Biochemist: The target is a MobA-like NTP transferase domain-containing protein from Colwelliaceae, possibly just one domain of it.

Its sequence is: MSNHVALVLAAGFSKRYGSDKRLSGKNKPMILQCLDKICAHYKHVFVIHRHQDDALIDLINANQATLIPAPLENIGIGTSIATGVRKIEQSIATIDSISIFLADMPFIQFESISAVIKQANPNSIVRPVFNHQSGHPVCFGKFFFPALKALSGDNGAMSIIKNNRPAFVEIEVSDEGVIADIDLTEHWPSQSK

The starting design, a 63-residue minibinder, is: PPRIHRFPTPEAYRAYQARRRAGNRARFGPDAAAILRERRARSPRSIFGVADINDRFAEDDDQ

Backbone model:
């Protein structure tokens, strides 16, 4: 049977105005809003967080997600992805894909995540697109795990997509949440609940 | 049912990107690329910060 895993990137730094964007939210911390939708679709959810991140750790129930501390060295998005993929592979024997979610995008609808999972397979890279804009999550089949583990520093996953375009799949969705972070959603009243 | 796009050749990928640019121009006018770049730049707290902006707009640089 297919085994699709979610990796939530939450190690980013949020020092503007001294607030932690991942923990903000009118009615619910943003990271928990993300996890509600992700945990509804994935049996196995991993969250990579800052090495010392007590506030986030205290919010996340161990039953919702497995927490991964980011390394103290080579801080950056590539290092976070590589660390997460290695830990997932050590923890789960059989994996068909890893979907990478951003912790500051809580408005992705359940239906969009389902559409990505439906196309997920070991040999594809799957992304949603809304109104001609590519979004998140980005799902990498297991064939690409070696390339994900080779990322480091601030290098993101874009080079993997560019180097493997025949494996790339985009799915049209009617969900602006796939391209919107928290700042963009102030114009969507139905999302502010 | 959602429409699915695949890119078996570089030509298919370039054609898709051209349609994407045309669609964005229809929505936002002739300054669409600048408008979209500015909208993404005002969200500096993404853990995909600069990389996420590049990821979303890297195909535009292939044009």
């Amino acid at each position: 049977m297919s085994n699709h895993v979610a990796l939530v990137l939450a190690a980013g730094f949020s020092k503007r105005y001294g607030s932690d964007k991942r923990l903000s939210g009118k009615n619910k911390p943003m990271i928990l809003q993300c996890l509600d939708k992700i945990c509804a679709h994935y049996k196995h959810v991993f969250v990579i967080h800052r090495h010392q991140d007590d506030a986030l750790i205290d919010l996340i129930n161990a039953n919702q997600a497995t927490l991964i501390p980011a390394p103290l060295e080579n801080i950056g998005i590539g290092t976070s992805i590589a660390t997460g993929v290695r830990k997932i592979e050590q923890s789960i024997a059989t994996i068909d894909s890893i979907s990478i979610f951003l912790a500051d995008m809580p408005f992705i609808q359940f239906e969009s995540i389902s559409a990505v999972i439906k196309q997920a397979n070991p040999n594809s890279i799957v992304r949603p697109v809304f109104n001609h804009q590519s979004g998140h999550p980005v799902c990498f089949g297991k064939f690409f795990f070696p390339a994900l583990k080779a990322l480091s520093g601030d290098n993101g996953a874009m080079s993997i997509i560019k180097n493997n375009r025949p494996a790339f799949v985009e799915i049209e969705v009617s969900d602006e949440g796939v391209i919107a972070d928290i700042d963009l959603t102030e114009h969507w009243p139905s999302q502010s609940k | 049912p959602p429409r699915i796009h695949r890119f078996p050749t570089p030509e298919a990928y370039r054609a898709y990107q051209a349609r994407r640019r045309a669609g964005n121009r229809a929505r936002f006018g002739p300054d669409a690329a600048a408008i979209l770049r500015e909208r993404r730049a005002r969200s500096p707290r993404s853990i995909f910060g600069v990389a996420d902006i590049n990821d979303r707009f890297a195909e535009d640089d292939d044009q």

How does it sit?

Structural biologist: Every structure and outcome here is a model's prediction, untested by experiment. The binder's N-terminal segment runs along a target strand, with Arg3 and His5 pairing backbones with the target's Glu172 and Glu170. From the binder's first helix, Tyr16 hydrogen-bonds to that same glutamate at 170. Further along, the binder's loop residues Ile47 and Phe48 rest on a hydrophobic patch that includes the target's Ile77 and Leu102.

Biochemist: What happens with R45Y, D55E and D62S together?

Structural biologist: The candidate ranks about the same, so the start remains the working design. The pose shifts, and the binder's loop residue 45, formerly just grazing the target, now lies against its Ala10, Gly12, Leu102 and Asp104. In the third helix, Glu55 trades a salt bridge with the target's Arg127 for one with Lys162. Position 62 stays free.

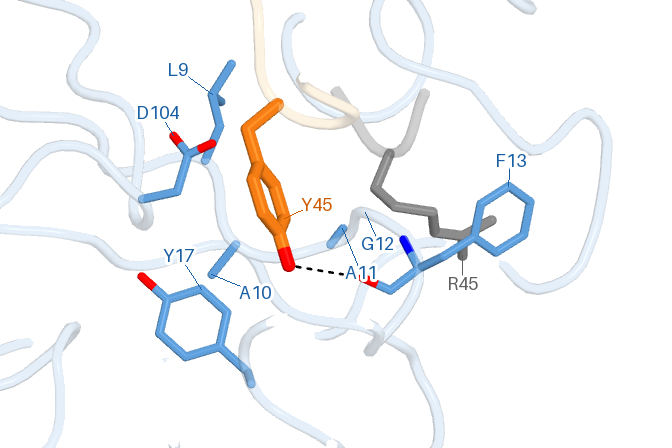
R45Y near the target's Ala10, Gly12 and Asp104, with the old binder overlaid on the new pose, the old side chain gray, the new one orange and target residues blue. Dashes in these pictures mark polar contacts in a single prediction; some don't hold up in repeat predictions, and the text doesn't count them.

Biochemist: And R3E alone?

Structural biologist: It is predicted to be tolerated, without gain, and is not kept. The backbone pairing with the target's Glu172 survives, although like charges are now neighbors. Backbone hydrogen bonds need no particular side chain, which may explain the indifference.

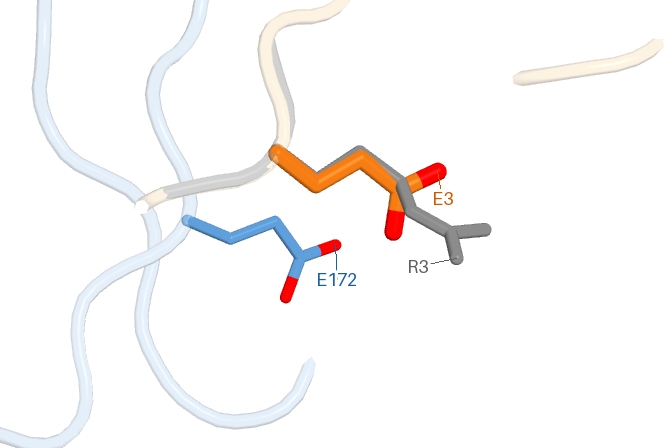
R3E beside the target's Glu172.

Biochemist: How about Y16F, R20L and P44L?

Structural biologist: That combination ranks worse. In the first helix, Phe16 touches the target's Val129 and Glu170 but lacks the hydroxyl that bonded to the glutamate. Leu20 still meets the target's His132, and Leu44, in a loop, makes only glancing contact. The lost hydrogen bond is a plausible cause, but the replacements come together and the pose moves.

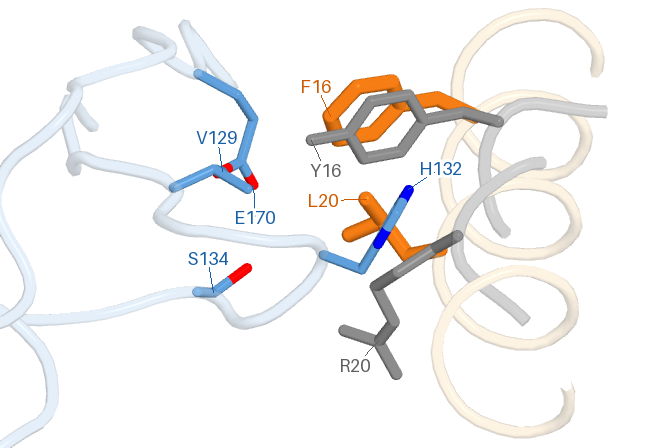
R20L and Y16F with the target's Val129, His132 and Glu170.

Biochemist: What does Y16Q do by itself?

Structural biologist: It underperforms in silico. Glutamine keeps a hydrogen bond to the target's Glu170 but loses the ring's packing against it. Taken with the phenylalanine result, this suggests the site suits tyrosine's combination of ring and hydroxyl.

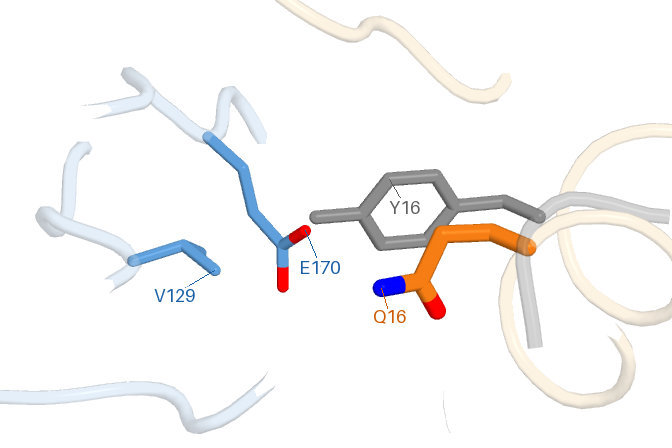
Y16Q near the target's Val129 and Glu170.

Biochemist: And R42M, in the second helix?

Structural biologist: The ranking is essentially unchanged. The arginine only brushes the target's Asp183 and His187, and methionine finds no lasting partner, so there seems little to lose or gain.

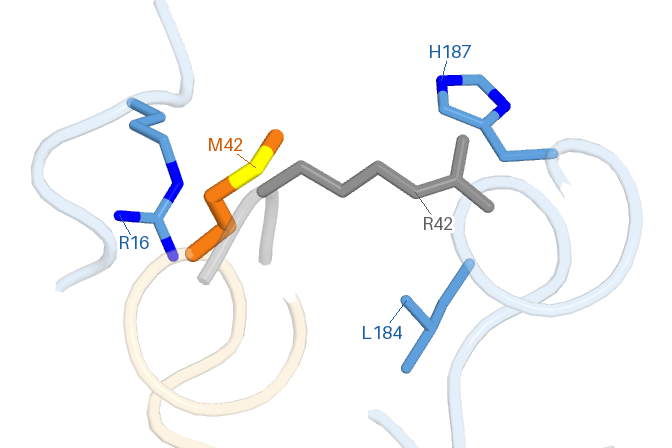
R42M near the target's Arg16, Leu184 and His187.

Biochemist: What about R45A?

Structural biologist: It ranks level with the working design. Arginine's faint contact with the target's Phe13 and Asp104 gives way to an equally faint one with Leu102. The long, charged side chain appears dispensable.

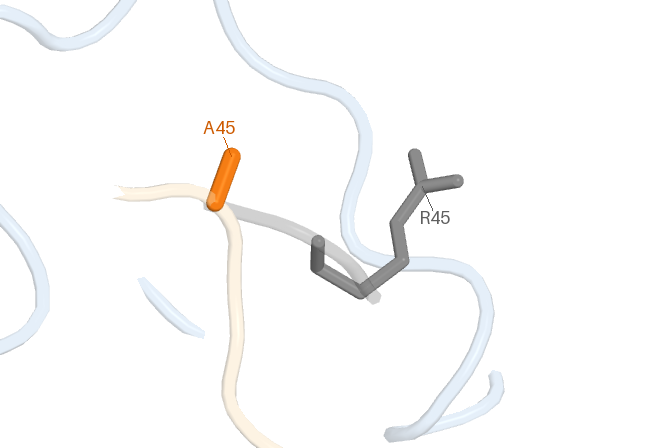
R45A, with the old binder overlaid on the new pose and no target residue near enough to draw.

Biochemist: Suppose R6G, R45N and I47L are combined.

Structural biologist: The candidate ranks far worse, and the model cannot place it reliably. In the working design, Arg6 hydrogen-bonds to the target's Gln119 and lies against Val169, while Ile47 meets its Leu9, Ile77 and Leu102. Glycine could loosen the N-terminal segment, and leucine's different branching could fit poorly, but no single replacement can be blamed.

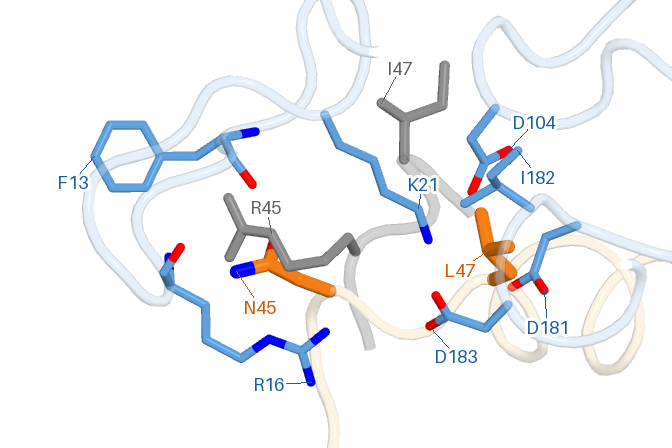
I47L and R45N overlaid on the earlier pose, near the target's Phe13, Arg16, Asp104 and Asp181.

Biochemist: How does A51L fare, in the third helix?

Structural biologist: It ranks neither higher nor lower. The pose shifts, but leucine, like alanine, finds no consistent target contact.

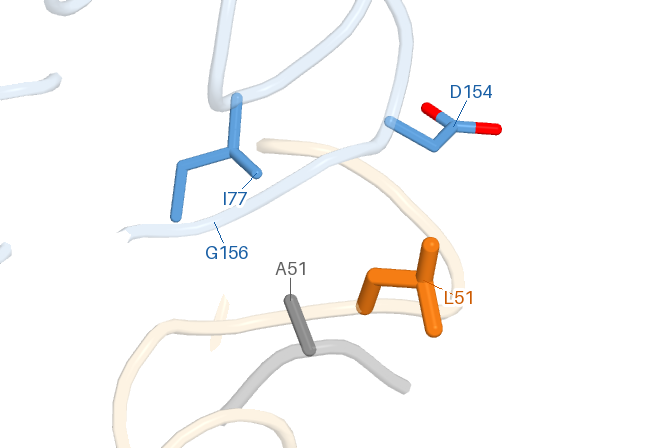
A51L with the target's Ile77, Asp154 and Gly156.

Biochemist: And the polar alternative, A51Q?

Structural biologist: Again the ranking holds steady. Glutamine also goes without a partner, so in this design the position seems indifferent to polarity.

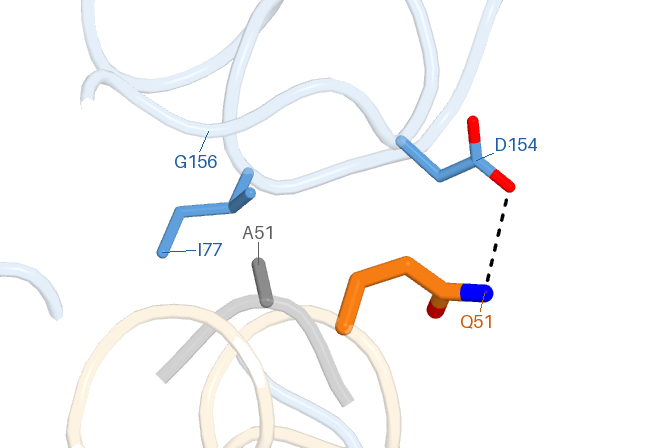
A51Q with the target's Ile77, Asp154 and Gly156.

Biochemist: What about D62W, near the C-terminus?

Structural biologist: It is predicted to be tolerated, with no advantage. The aspartate is unattached, whereas tryptophan leans on the target's Arg165, a common pairing for an aromatic ring. Meanwhile the binder's Asp55 loses contact with the target's Met158. A new contact need not improve a design.

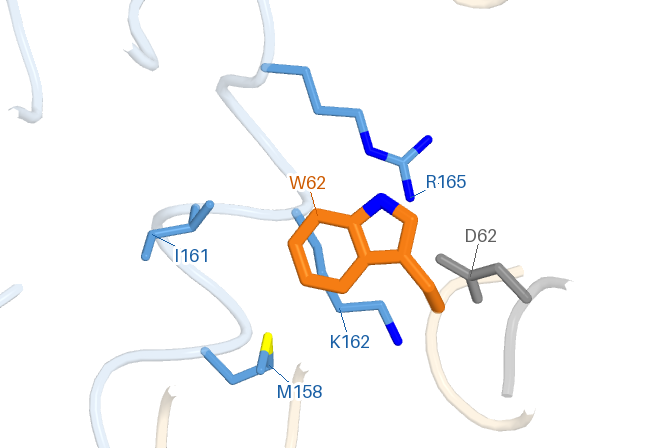
D62W near the target's Met158, Lys162 and Arg165.

Biochemist: And R6Y, S46N and R56L?

Structural biologist: They rank about the same, leaving the start as the working design. Tyr6 keeps the packing on the target's Val169 but drops the hydrogen bond to Gln119. Asn46 loses serine's marginal loop contacts. In the third helix, Leu56 removes a positive charge near the target's Arg127 and settles against Met158. Gains and losses may cancel.

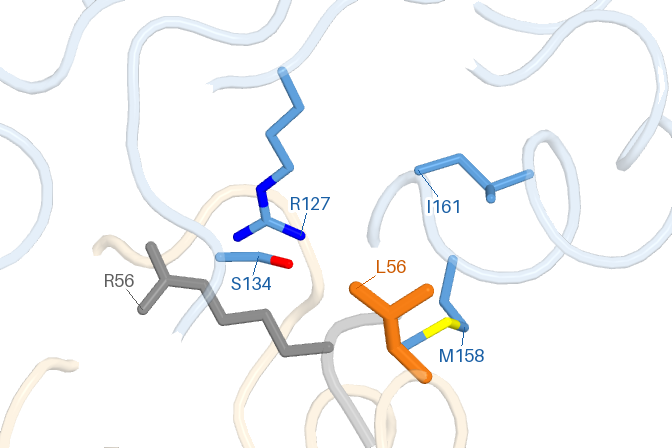
R56L near the target's Arg127 and Met158, with the old binder overlaid on the new pose.

Biochemist: What comes of A12T, N24L and R45S?

Structural biologist: This candidate ranks better and becomes the working design. Ser45 hydrogen-bonds to the target's Asp104 and Asp181, where arginine had little purchase; a short hydroxyl side chain can donate to carboxylates at close range. In the first helix, Leu24 turns a marginal contact into packing on the target's His132, while position 12 stays off the interface. The pose shifts, and the binder's Arg27 gains hydrogen bonds to the target's Gln133 and Asn131 backbone. Since alanine at 45 brings no gain, shortening alone probably is not the explanation, but the credit belongs to the set.

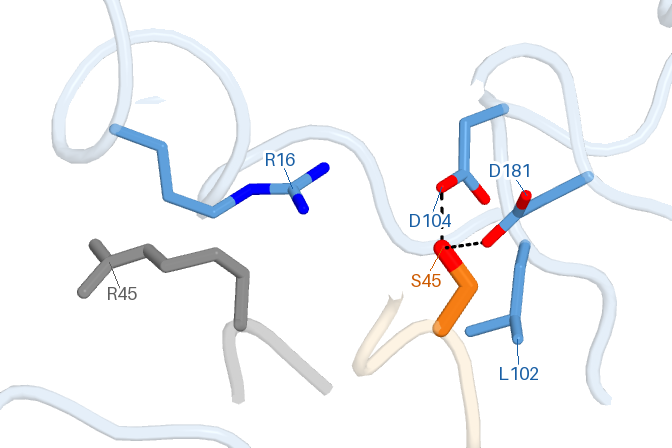
R45S near the target's Asp104 and Asp181, with the old binder overlaid on the new pose.

Biochemist: On that background, what does F48D do?

Structural biologist: It is predicted to be damaging. In the new pose, Phe48 lies against the target's Arg127, Val138, Ala157, Met158 and Ile161. Aspartate gives up that packing for a salt bridge with the arginine, while the binder's Asp52 loses its own bridge to it. A charge pair apparently cannot replace a ring on this largely nonpolar surface.

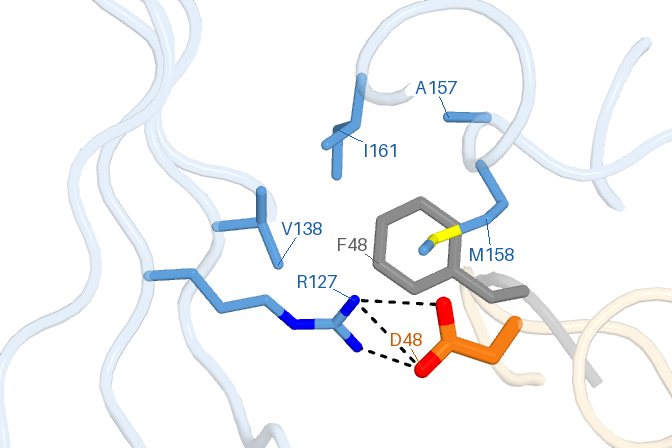
F48D among the target's Arg127, Val138, Ala157, Met158 and Ile161.

Biochemist: And R3E, now applied to this working design?

Structural biologist: Here it outperforms in silico and is carried forward. Glu3 keeps the backbone pairing with the target's Glu172, despite their like charges. The binder's Arg20 rearranges, forming a salt bridge with that glutamate and packing on the target's Val129. Perhaps removing Arg3 frees the target's carboxylate for it. The same replacement is neutral in the starting design, so its value depends on context.

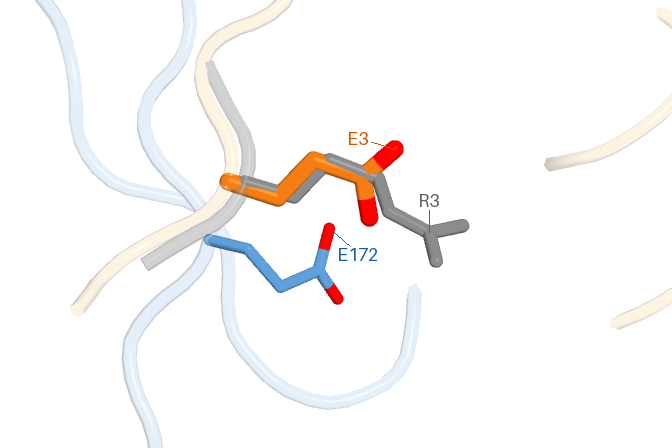
R3E next to the target's Glu172.

Biochemist: What about R6D, P8G and R27A?

Structural biologist: Together they rank far lower. Asp6 loses the hydrogen bond to the target's Gln119 and most of its contact with Val169. Ala27 cannot reach the target's Asn131 or Gln133, and Gly8 removes a barely engaged proline that may stiffen the loop. The causes cannot be separated, though both sharp declines involve a short residue at position 6, whereas the tolerated tyrosine preserves packing.

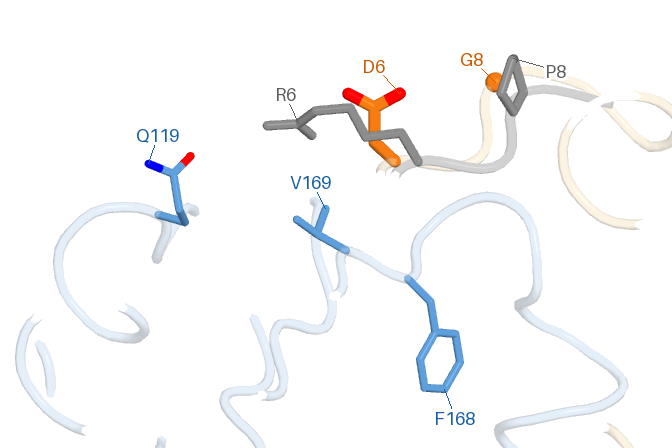
R6D and P8G near the target's Gln119, Phe168 and Val169.

Biochemist: How does P2M compare?

Structural biologist: It ranks on a par with the working design and is not kept. Methionine retains proline's contact with the target's Ile171 and also reaches Glu111 and Ala115. The contacts do not explain why that brings no benefit.

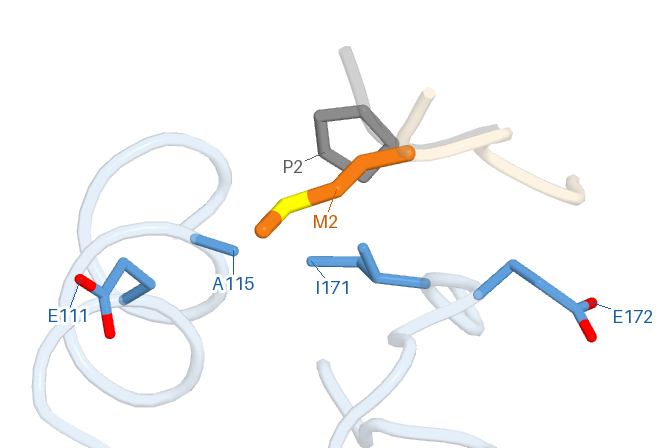
P2M with the target's Glu111, Ala115 and Ile171.

Biochemist: And Y16D, N54D and R56E?

Structural biologist: The candidate ranks worse. Asp16 forms a salt bridge with the target's Arg127, but puts a negative charge beside Glu170, where tyrosine bonded and packed. In the working design, Arg56 now bridges to that glutamate and hydrogen-bonds to the target's Ser134 and His132 backbone; Glu56 merely rests on Met158. Position 54, in the third helix, stays unengaged. The pose shifts, and stripping partners from the target's Glu170 is a likely, though unisolated, cause.

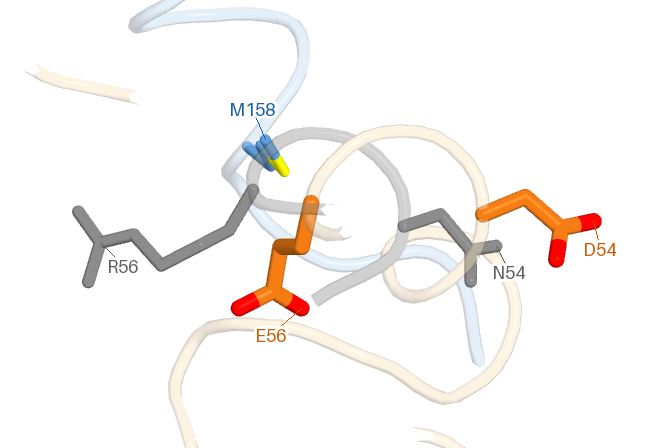
R56E and N54D near the target's Met158, with the old binder overlaid on the new pose.

Biochemist: Which design is best overall?

Structural biologist: The one carrying R3E, A12T, N24L and R45S. It ranks far better than the start, and its interface is predicted with confidence.

Its sequence is: PPEIHRFPTPETYRAYQARRRAGLRARFGPDAAAILRERRARSPSSIFGVADINDRFAEDDDQ

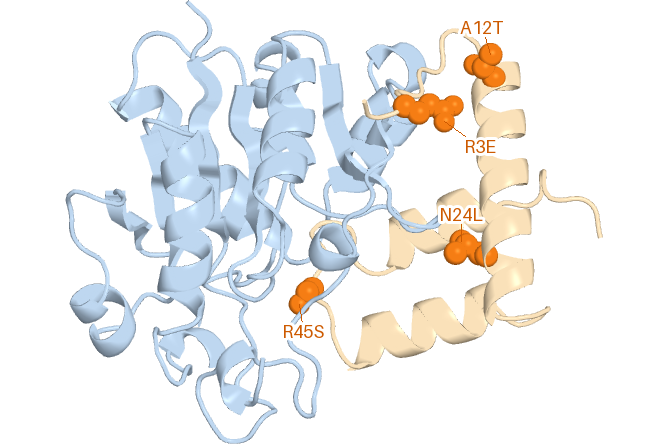
The final complex, with the target pale blue, the binder pale orange and the side chains that differ from the start as orange spheres.

Biochemist: So what does this target want from a binder?

Structural biologist: The predictions favor an extended N-terminal segment whose positions 3 and 5 pair with the target's Glu172 and Glu170 backbones. Those acidic side chains suit donors and positive charges, supplied by the binder's Tyr16, Arg20 and Arg56, with glutamate at 3 helping in that setting. Position 6 appears to need enough bulk to cover the target's Val169.

The binder's Ile47 and Phe48 supply the hydrophobic anchor around the target's Val138, with an aromatic ring favored over a negative charge at 48. Serine at 45 for the target's Asp104 and Asp181, and leucine at 24 for its His132, are favored as part of a set, while the binder's Arg27 holds the target's Asn131 and Gln133.

The predictions argue against replacing Tyr16 or making position 48 acidic and, less certainly, against shortening residues 6 and 27 or reversing the charge at 56. The larger side chains tried at binder positions 2, 51 and 62 bring no predicted gain.